A binder for this site had to meet a chemically mixed surface, where acidic loops lay near arginines, aromatic rings and exposed backbone. The target was a GNAT family acetyltransferase from Actinomycetes, and the binder was a helical miniprotein of 89 residues. All structures and binding outcomes described here were computed, not measured.

Target sequence: MELVRFDGAYAGTVAGWAASVEETRWWCSRDEVTPETVAGWVAQPDTEAYGLMAAGELVAFGELWVEEDEAEAELARLIVAPGHRGRGLGRRFVSLLTREALRRKPAVCLRVNPANTRALRCYAAVGFRAVPQERADEWNRDQPEAYVWLCHEPAA

Starting binder sequence: GLLERIKAALEKYFRLRRPRLDEEAAELFEAFKDDLAEYFYENPKKEELFDKFVAEYSDKYDFSKLSPEQYQKLMAIAVRVMRRMLRDR

Folding the sequences together gives this model.
């Protein structure tokens, strides 16, 4: 398995991965994703899109958001191909992407819908922990809904 | 409320990125930033929001004056606000 920069030729493949409107909303806060949607994400400035390749097949997609003036990188729009779920690939992908993010910033964070308990367990297994409540309240102040905010940072 | 927070965020990130902008791009952003804030407020679920804003406001603002590099720099400010303030809906 190998972490690779996302090849835009896979945009149509990734667009078909969410199994329901609920999963699409958890993935990217939309009711629907098309190949053009994914292509648009990849084209955005300051976005680094990645995939996980296993045996020549793309099995995960996600983005790394890095801002020069912030201490944290953010992982976003993470999804595993539906035929490959339940095999630890999500944890492997997040772990690899976290290592890449830590090369760029001293800390890595992400936000998760609190109902997405599978993702919460995955991130906990990688070592992500909830941010202090005061921080979460600040970050959620400007959001359309309340997220669980998790970070992966050095112990001190 | 929310509209005022969007305006403040656009202003903040514009100031942080101002040294990367040429004079024409900076002047254009100053001219359209309030319209952009209202556009974000009214269209929280639209993908590619900055490109759509540009298309819709081409009668009011001359975006053709921007080099592709400068256009991308203005888009980056808009994307940053979307990611931090609105997270794609």
């Amino acid at each position: 398995m190998e972490l690779v920069r996302f090849d835009g030729a896979y945009a149509g493949t990734v667009a078909g991965w969410a199994a329901s409107v609920e999963e699409t909303r958890w993935w990217c806060s939309r009711d629907e994703v098309t190949p053009e949607t994914v292509a648009g994400w990849v084209a955005q400035p300051d976005t680094e899109a990645y995939g996980l390749m296993a045996a020549g097949e793309l099995v995960a997609f996600g983005e790394l958001w890095v801002e020069e003036d912030e201490a944290e990188a953010e992982l976003a729009r993470l999804i595993v191909a539906p035929g490959h779920r339940g095999r630890g690939l999500g944890r492997r992908f997040v772990s690899l992407l976290t290592r890449e993010a830590l090369r760029r910033k001293p800390a890595v964070c992400l936000r998760v819908n609190p109902a997405n308990t599978r993702a919460l367990r995955c991130y906990a297994a990688v070592g992500f922990r909830a941010v202090p409540q005061e921080r979460a309240d600040e970050w959620n102040r400007d959001q359309p809904e309340a997220y669980v905010w998790l970070c992966h940072e050095p112990a001190a | 409320g929310l509209l005022e927070r969007i305006k403040a965020a656009l202003e903040k990130y514009f100031r942080l990125r101002r040294p990367r902008l040429d004079e024409e791009a900076a002047e254009l952003f100053e001219a359209f930033k309030d319209d952009l804030a209202e556009y974000f407020y009214e269209n929280p679920k639209k993908e590619e929001l900055f490109d759509k804003f540009v298309a819709e406001y081409s009668d009011k603002y001359d975006f053709s004056k921007l080099s592709p590099e400068q256009y991308q720099k203005l888009m980056a400010i808009a994307v940053r606000v979307m990611r931090r303030m609105l997270r794609d809906r």

In the starting model, the binder's helix 4 ran past target Pro45 and the acidic loop from Glu67 to Glu70. Arginines on helix 1, the loop residue Glu47 and the C-terminal tail supplied further contacts. Each design was compared with the working design, the best up to that point, and every change was made in the binder.

Arg20His/Arg80Tyr scored below the starting design. Binder Arg20 had formed a salt bridge with target Glu68, and Arg80 had paired with target Glu67, Asp69 and Glu70. Histidine is mostly neutral and tyrosine uncharged, so the pair probably gave up attraction to this acidic loop. The variant could not be placed reliably, leaving its contacts unknown.

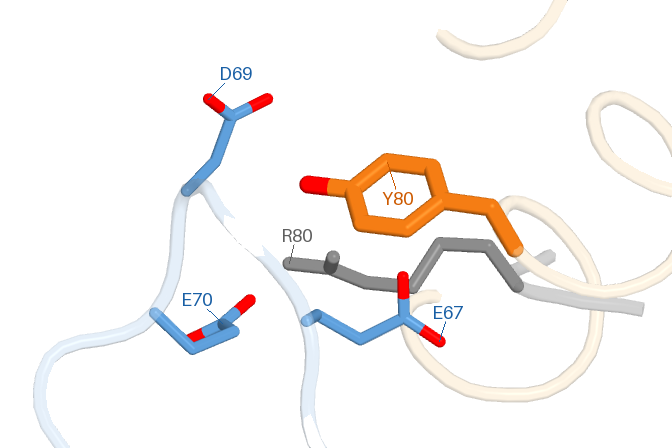
Arg80Tyr is shown with the old binder side chain in gray, the new one in orange, and target Glu67, Asp69 and Glu70 in blue. Each close-up shows one of several predicted models, with close polar atoms joined by dashes; only those that persist from model to model count as bonds in the text.

With Met75Leu/Val79Tyr, the modelled interaction got weaker. Both original side chains had rested against target Pro45, and the variant found no dependable binding position. A tyrosine ring may have been too bulky for valine's place, although the branched leucine could also have contributed.

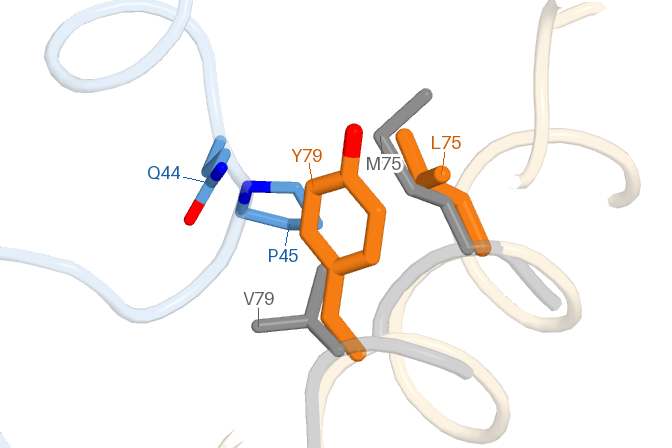
Met75Leu/Val79Tyr is shown beside target Gln44 and Pro45.

Glu47Pro/Met75Lys made little difference to the prediction and was not kept. Proline gave up the salt bridge from binder Glu47 to target Arg30, while Lys75 still lay against target Pro45. Lysine's hydrocarbon stem could apparently stand in for methionine, and the bridge seemed dispensable, unless opposing effects cancelled.

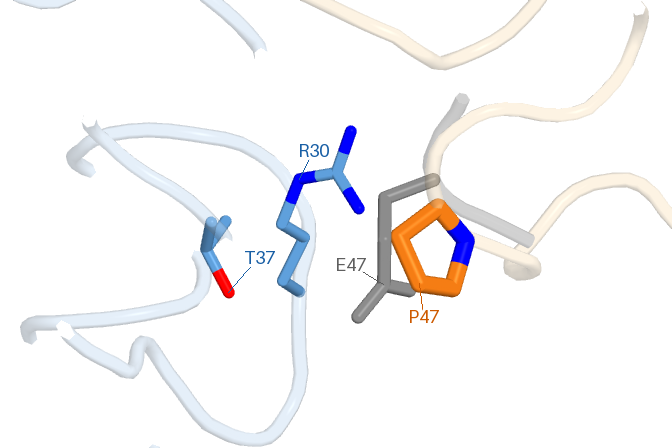
Glu47Pro is shown with target Arg30 and Thr37.

Arg17Gly/Gln72Ile weakened the modelled interaction. Binder Arg17, on helix 1, had bridged to target Asp46 and Glu67, whereas Gln72 on helix 4 had only grazed target Pro45. Glycine removes the charge and tends to loosen helices, which offered a plausible cause, but no trustworthy complex emerged to check it against.

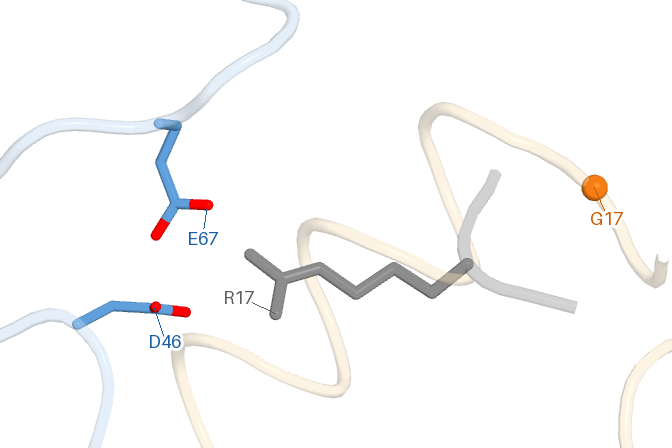
The Arg17Gly variant is laid onto the earlier design's pose, near target Asp46 and Glu67.

The design carrying Arg20Tyr/Arg83Lys scored below the working design. Binder Arg83, on helix 4, had lain against target Trp65 and hydrogen-bonded to target Thr47 and the Asp46 backbone. Lysine retains the charge but lacks arginine's flat array of donors, and Tyr20 could offer no salt bridge to target Glu68. Either loss may have mattered, and the variant's placement was uncertain.

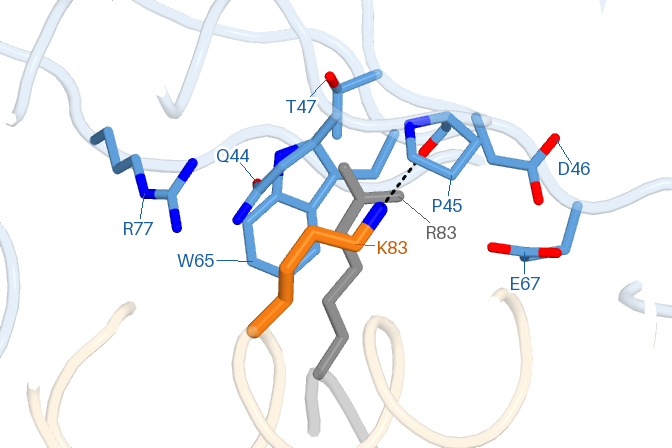
Arg83Lys is shown among target residues including Asp46, Thr47 and Trp65.

Ala76Gly/Val79His gave a weaker modelled interaction. Binder Ala76 and Val79 had both made nonpolar contact with target Pro45. Removing a methyl group and introducing a larger, polar ring probably spoiled that fit, though the model settled on no convincing arrangement.

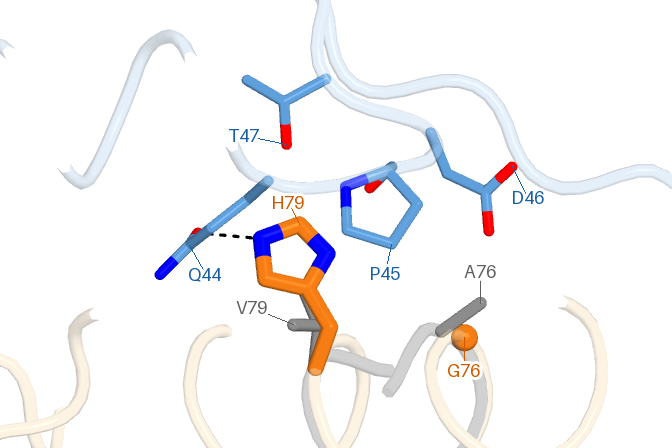
Ala76Gly/Val79His is shown against target Gln44, Pro45, Asp46 and Thr47.

Glu47Pro/Arg87Gly scored far above the start and became the working design. In the binder's tail, Arg87 had pressed against target Arg111, putting like charges together. Gly87 instead made a backbone hydrogen bond to target Ser29, while Pro47 kept only a glancing contact with target Arg30. Elsewhere, binder Arg89 reached the backbone of target Trp26, Arg84 replaced Arg17 as a partner of target Glu67, and Arg83 exchanged a hydrogen bond to target Asp46 for one to Gln143. Since Glu47Pro had appeared earlier without evident benefit, relief of repulsion was the likelier explanation, although Arg87Gly was never tried alone.

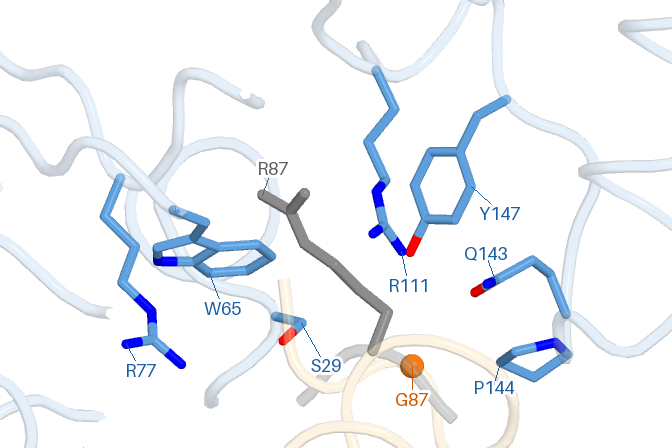
Arg87Gly is shown with target residues including Ser29, Arg77 and Arg111.

After Arg5Leu/Met75Gln, the modelled interaction was much weaker. Leucine on helix 1 lost Arg5's salt bridge to target Asp142 and found no lasting contact, while Gln75 stayed against target Pro45. Binder Arg83 also lost its bond to target Gln143, and target Glu67 switched back to binder Arg17. The missing charge may have unsettled the interface, but a cost from the polar glutamine could not be excluded.

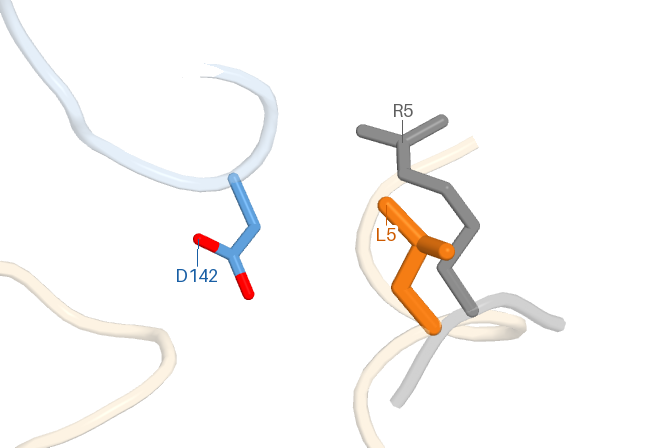
Arg5Leu is shown beside target Asp142.

Glu48Tyr/Met85Val strengthened the modelled interaction, and both changes were carried forward. Binder Glu48, in a loop, had hardly reached target Gly40. Tyrosine lay along the target helix at Glu36, Ala39 and Gly40 and hydrogen-bonded to the Ala39 backbone. Such small residues leave a helix surface open to a ring, which probably outweighed the reduced contact of binder Val85 with target Asp142. Binder Arg17 and Arg20 also gained salt bridges to target Asp69, and binder Lys45 bonded to the backbone of target Ser29.

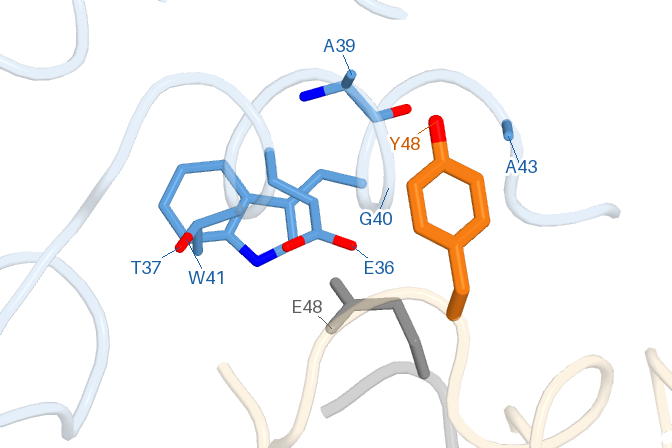
Glu48Tyr is shown with target residues including Glu36, Ala39, Gly40 and Ala43.

Phe40Ile/Arg84Asn scored above the working design and replaced it. On helix 4, Asn84 surrendered a salt bridge to target Glu70 but gained a hydrogen bond to target Arg111 and kept its backbone bond to target Gln143. A neutral amide plausibly suited the neighbourhood of that arginine better than another positive charge. Binder Tyr48 also extended its packing to target Ala43. Position 40, on helix 2, had no persistent target contact before or after, but an effect through the binder's fold remained possible.

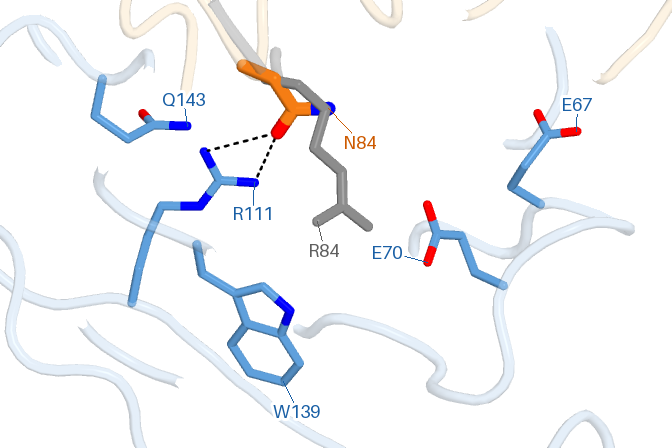
Arg84Asn is shown with target residues including Glu70, Arg111 and Gln143.

With Asp88Tyr/Arg89Ile, the modelled interaction weakened. Binder Asp88 had formed salt bridges with target Arg30 and Arg77, and Arg89 had hydrogen-bonded to target Trp26 and Arg77 while resting on Arg111 and Tyr147. Both replacements merely brushed the target, and binder Asn84 lost its bond to target Arg111. The tail appeared to have lost its polar anchoring.

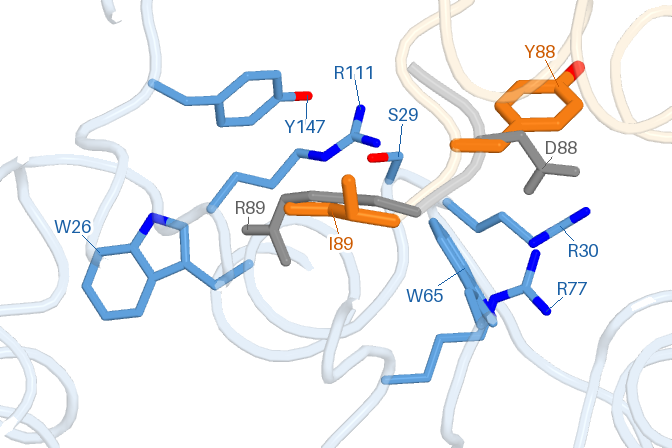
Asp88Tyr/Arg89Ile is shown with target residues including Trp26, Arg30, Arg77 and Arg111.

Lys73Leu/Arg89Leu scored about level with the working design, which stayed in place. Binder position 73 had little target contact in either form. Leu89 lost arginine's hydrogen bonds but packed against target Trp65, Arg111 and Tyr147, and some polar contacts elsewhere disappeared. Packing therefore seemed able to replace charge at position 89, hinting that the preceding design suffered from losing Asp88 or from isoleucine's different shape.

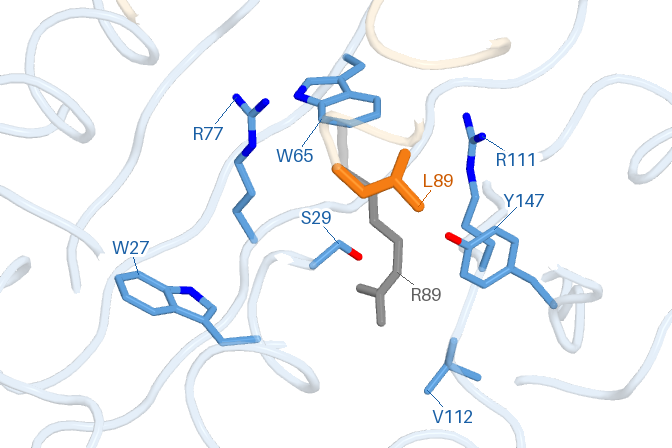
Arg89Leu is shown with target residues including Trp65, Arg111 and Tyr147.

Asn84Tyr/Val85Lys left the modelled interaction essentially unchanged and was set aside. Binder Tyr84 lay against target Arg111 and hydrogen-bonded to target Glu74, retaining the backbone bond to Gln143. Binder Lys85 added a salt bridge to target Asp142. The contacts did not explain why these additions brought no gain.

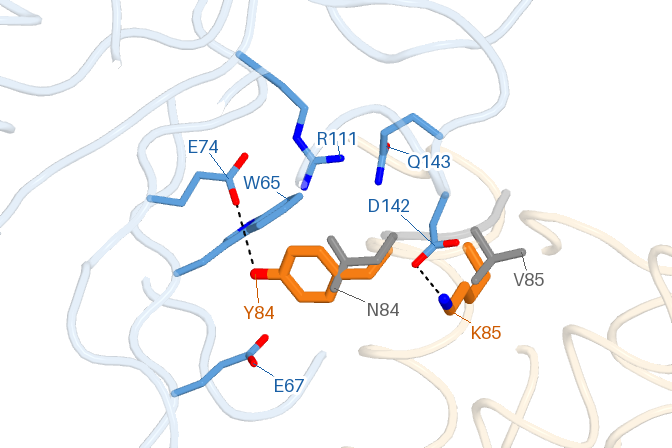
Asn84Tyr/Val85Lys is shown with target residues including Glu74, Arg111, Asp142 and Gln143.

Tyr48Glu/Asp88Glu scored far below the working design. Binder Glu48 lost most of tyrosine's packing and its hydrogen bond, and brought a negative charge close to target Glu36. Binder Glu88 kept the salt bridges to target Arg30 and Arg77 but lost the backbone bond to Arg77. Binder Lys45 and Pro47 lost packing too, suggesting that their loop had loosened, though the longer acid at 88 may have shared the blame.

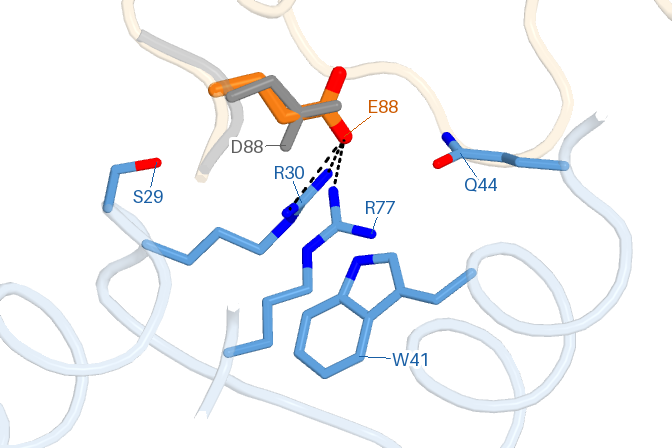
Asp88Glu is shown with target residues including Ser29, Arg30 and Arg77.

Arg80Glu/Gly87Pro made the modelled interaction much weaker. Binder Arg80 had paired with target Glu67, Asp69 and Glu70, which would be expected to repel glutamate. Proline would constrain the tail where binder Gly87 had bonded to target Ser29. No reliable complex was predicted, and the two effects could not be separated.

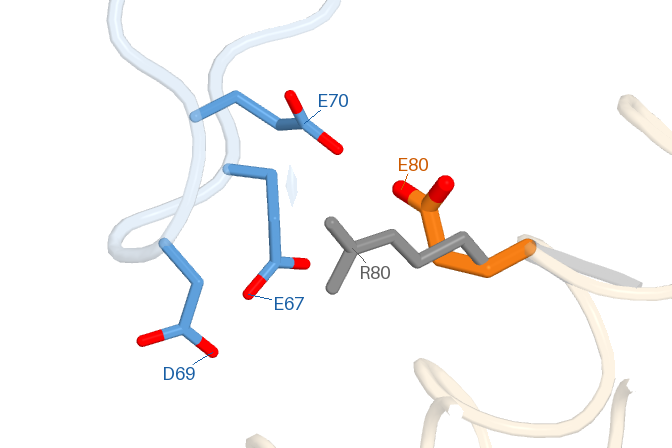
The Arg80Glu variant is laid onto the earlier design's pose, beside target Glu67, Asp69 and Glu70.

The best design overall combined Phe40Ile/Glu47Pro/Glu48Tyr/Arg84Asn/Met85Val/Arg87Gly. It scored far above the start, and its interface was predicted with confidence.

Final binder sequence: GLLERIKAALEKYFRLRRPRLDEEAAELFEAFKDDLAEYIYENPKKPYLFDKFVAEYSDKYDFSKLSPEQYQKLMAIAVRVMRNVLGDR

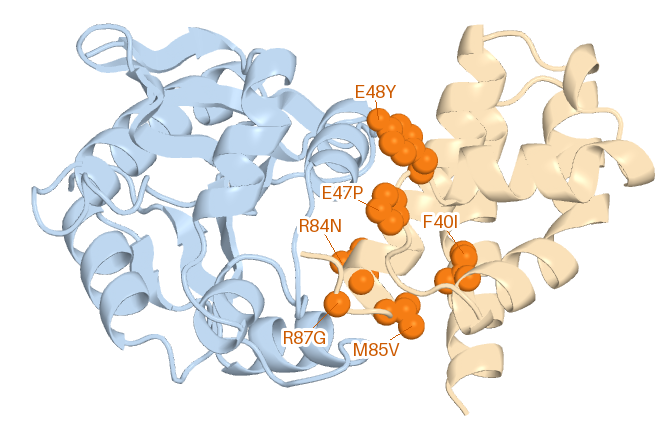
The whole final complex is shown with the target in pale blue, the binder in pale orange, and side chains that differ from the start as orange spheres.

The predictions favored a binder that matched charge patch by patch. Binder arginines at 17, 20 and 80 faced target Asp46 and the acidic loop, while binder Asp88 paired with target Arg30 and Arg77. Binder Arg83 combined hydrogen bonding with packing on target Trp65. Keeping binder Arg5 also seemed prudent, although its salt bridge was absent from the final model. Near target Arg111, the favored designs carried glycine at 87 and an uncharged hydrogen-bonding residue at 84, with either arginine or leucine providing packing at 89.

For shape, the predictions favored compact nonpolar residues at binder positions 76 and 79 against target Pro45, and tyrosine at 48 against the target helix around Gly40. Because changes came in pairs, these preferences remained inferences. The features to avoid appeared to be lost or reversed positive charge opposite the acidic loop, rings at 79, an acid at 48, arginine at 87, and hydrophobic replacement of both 88 and 89.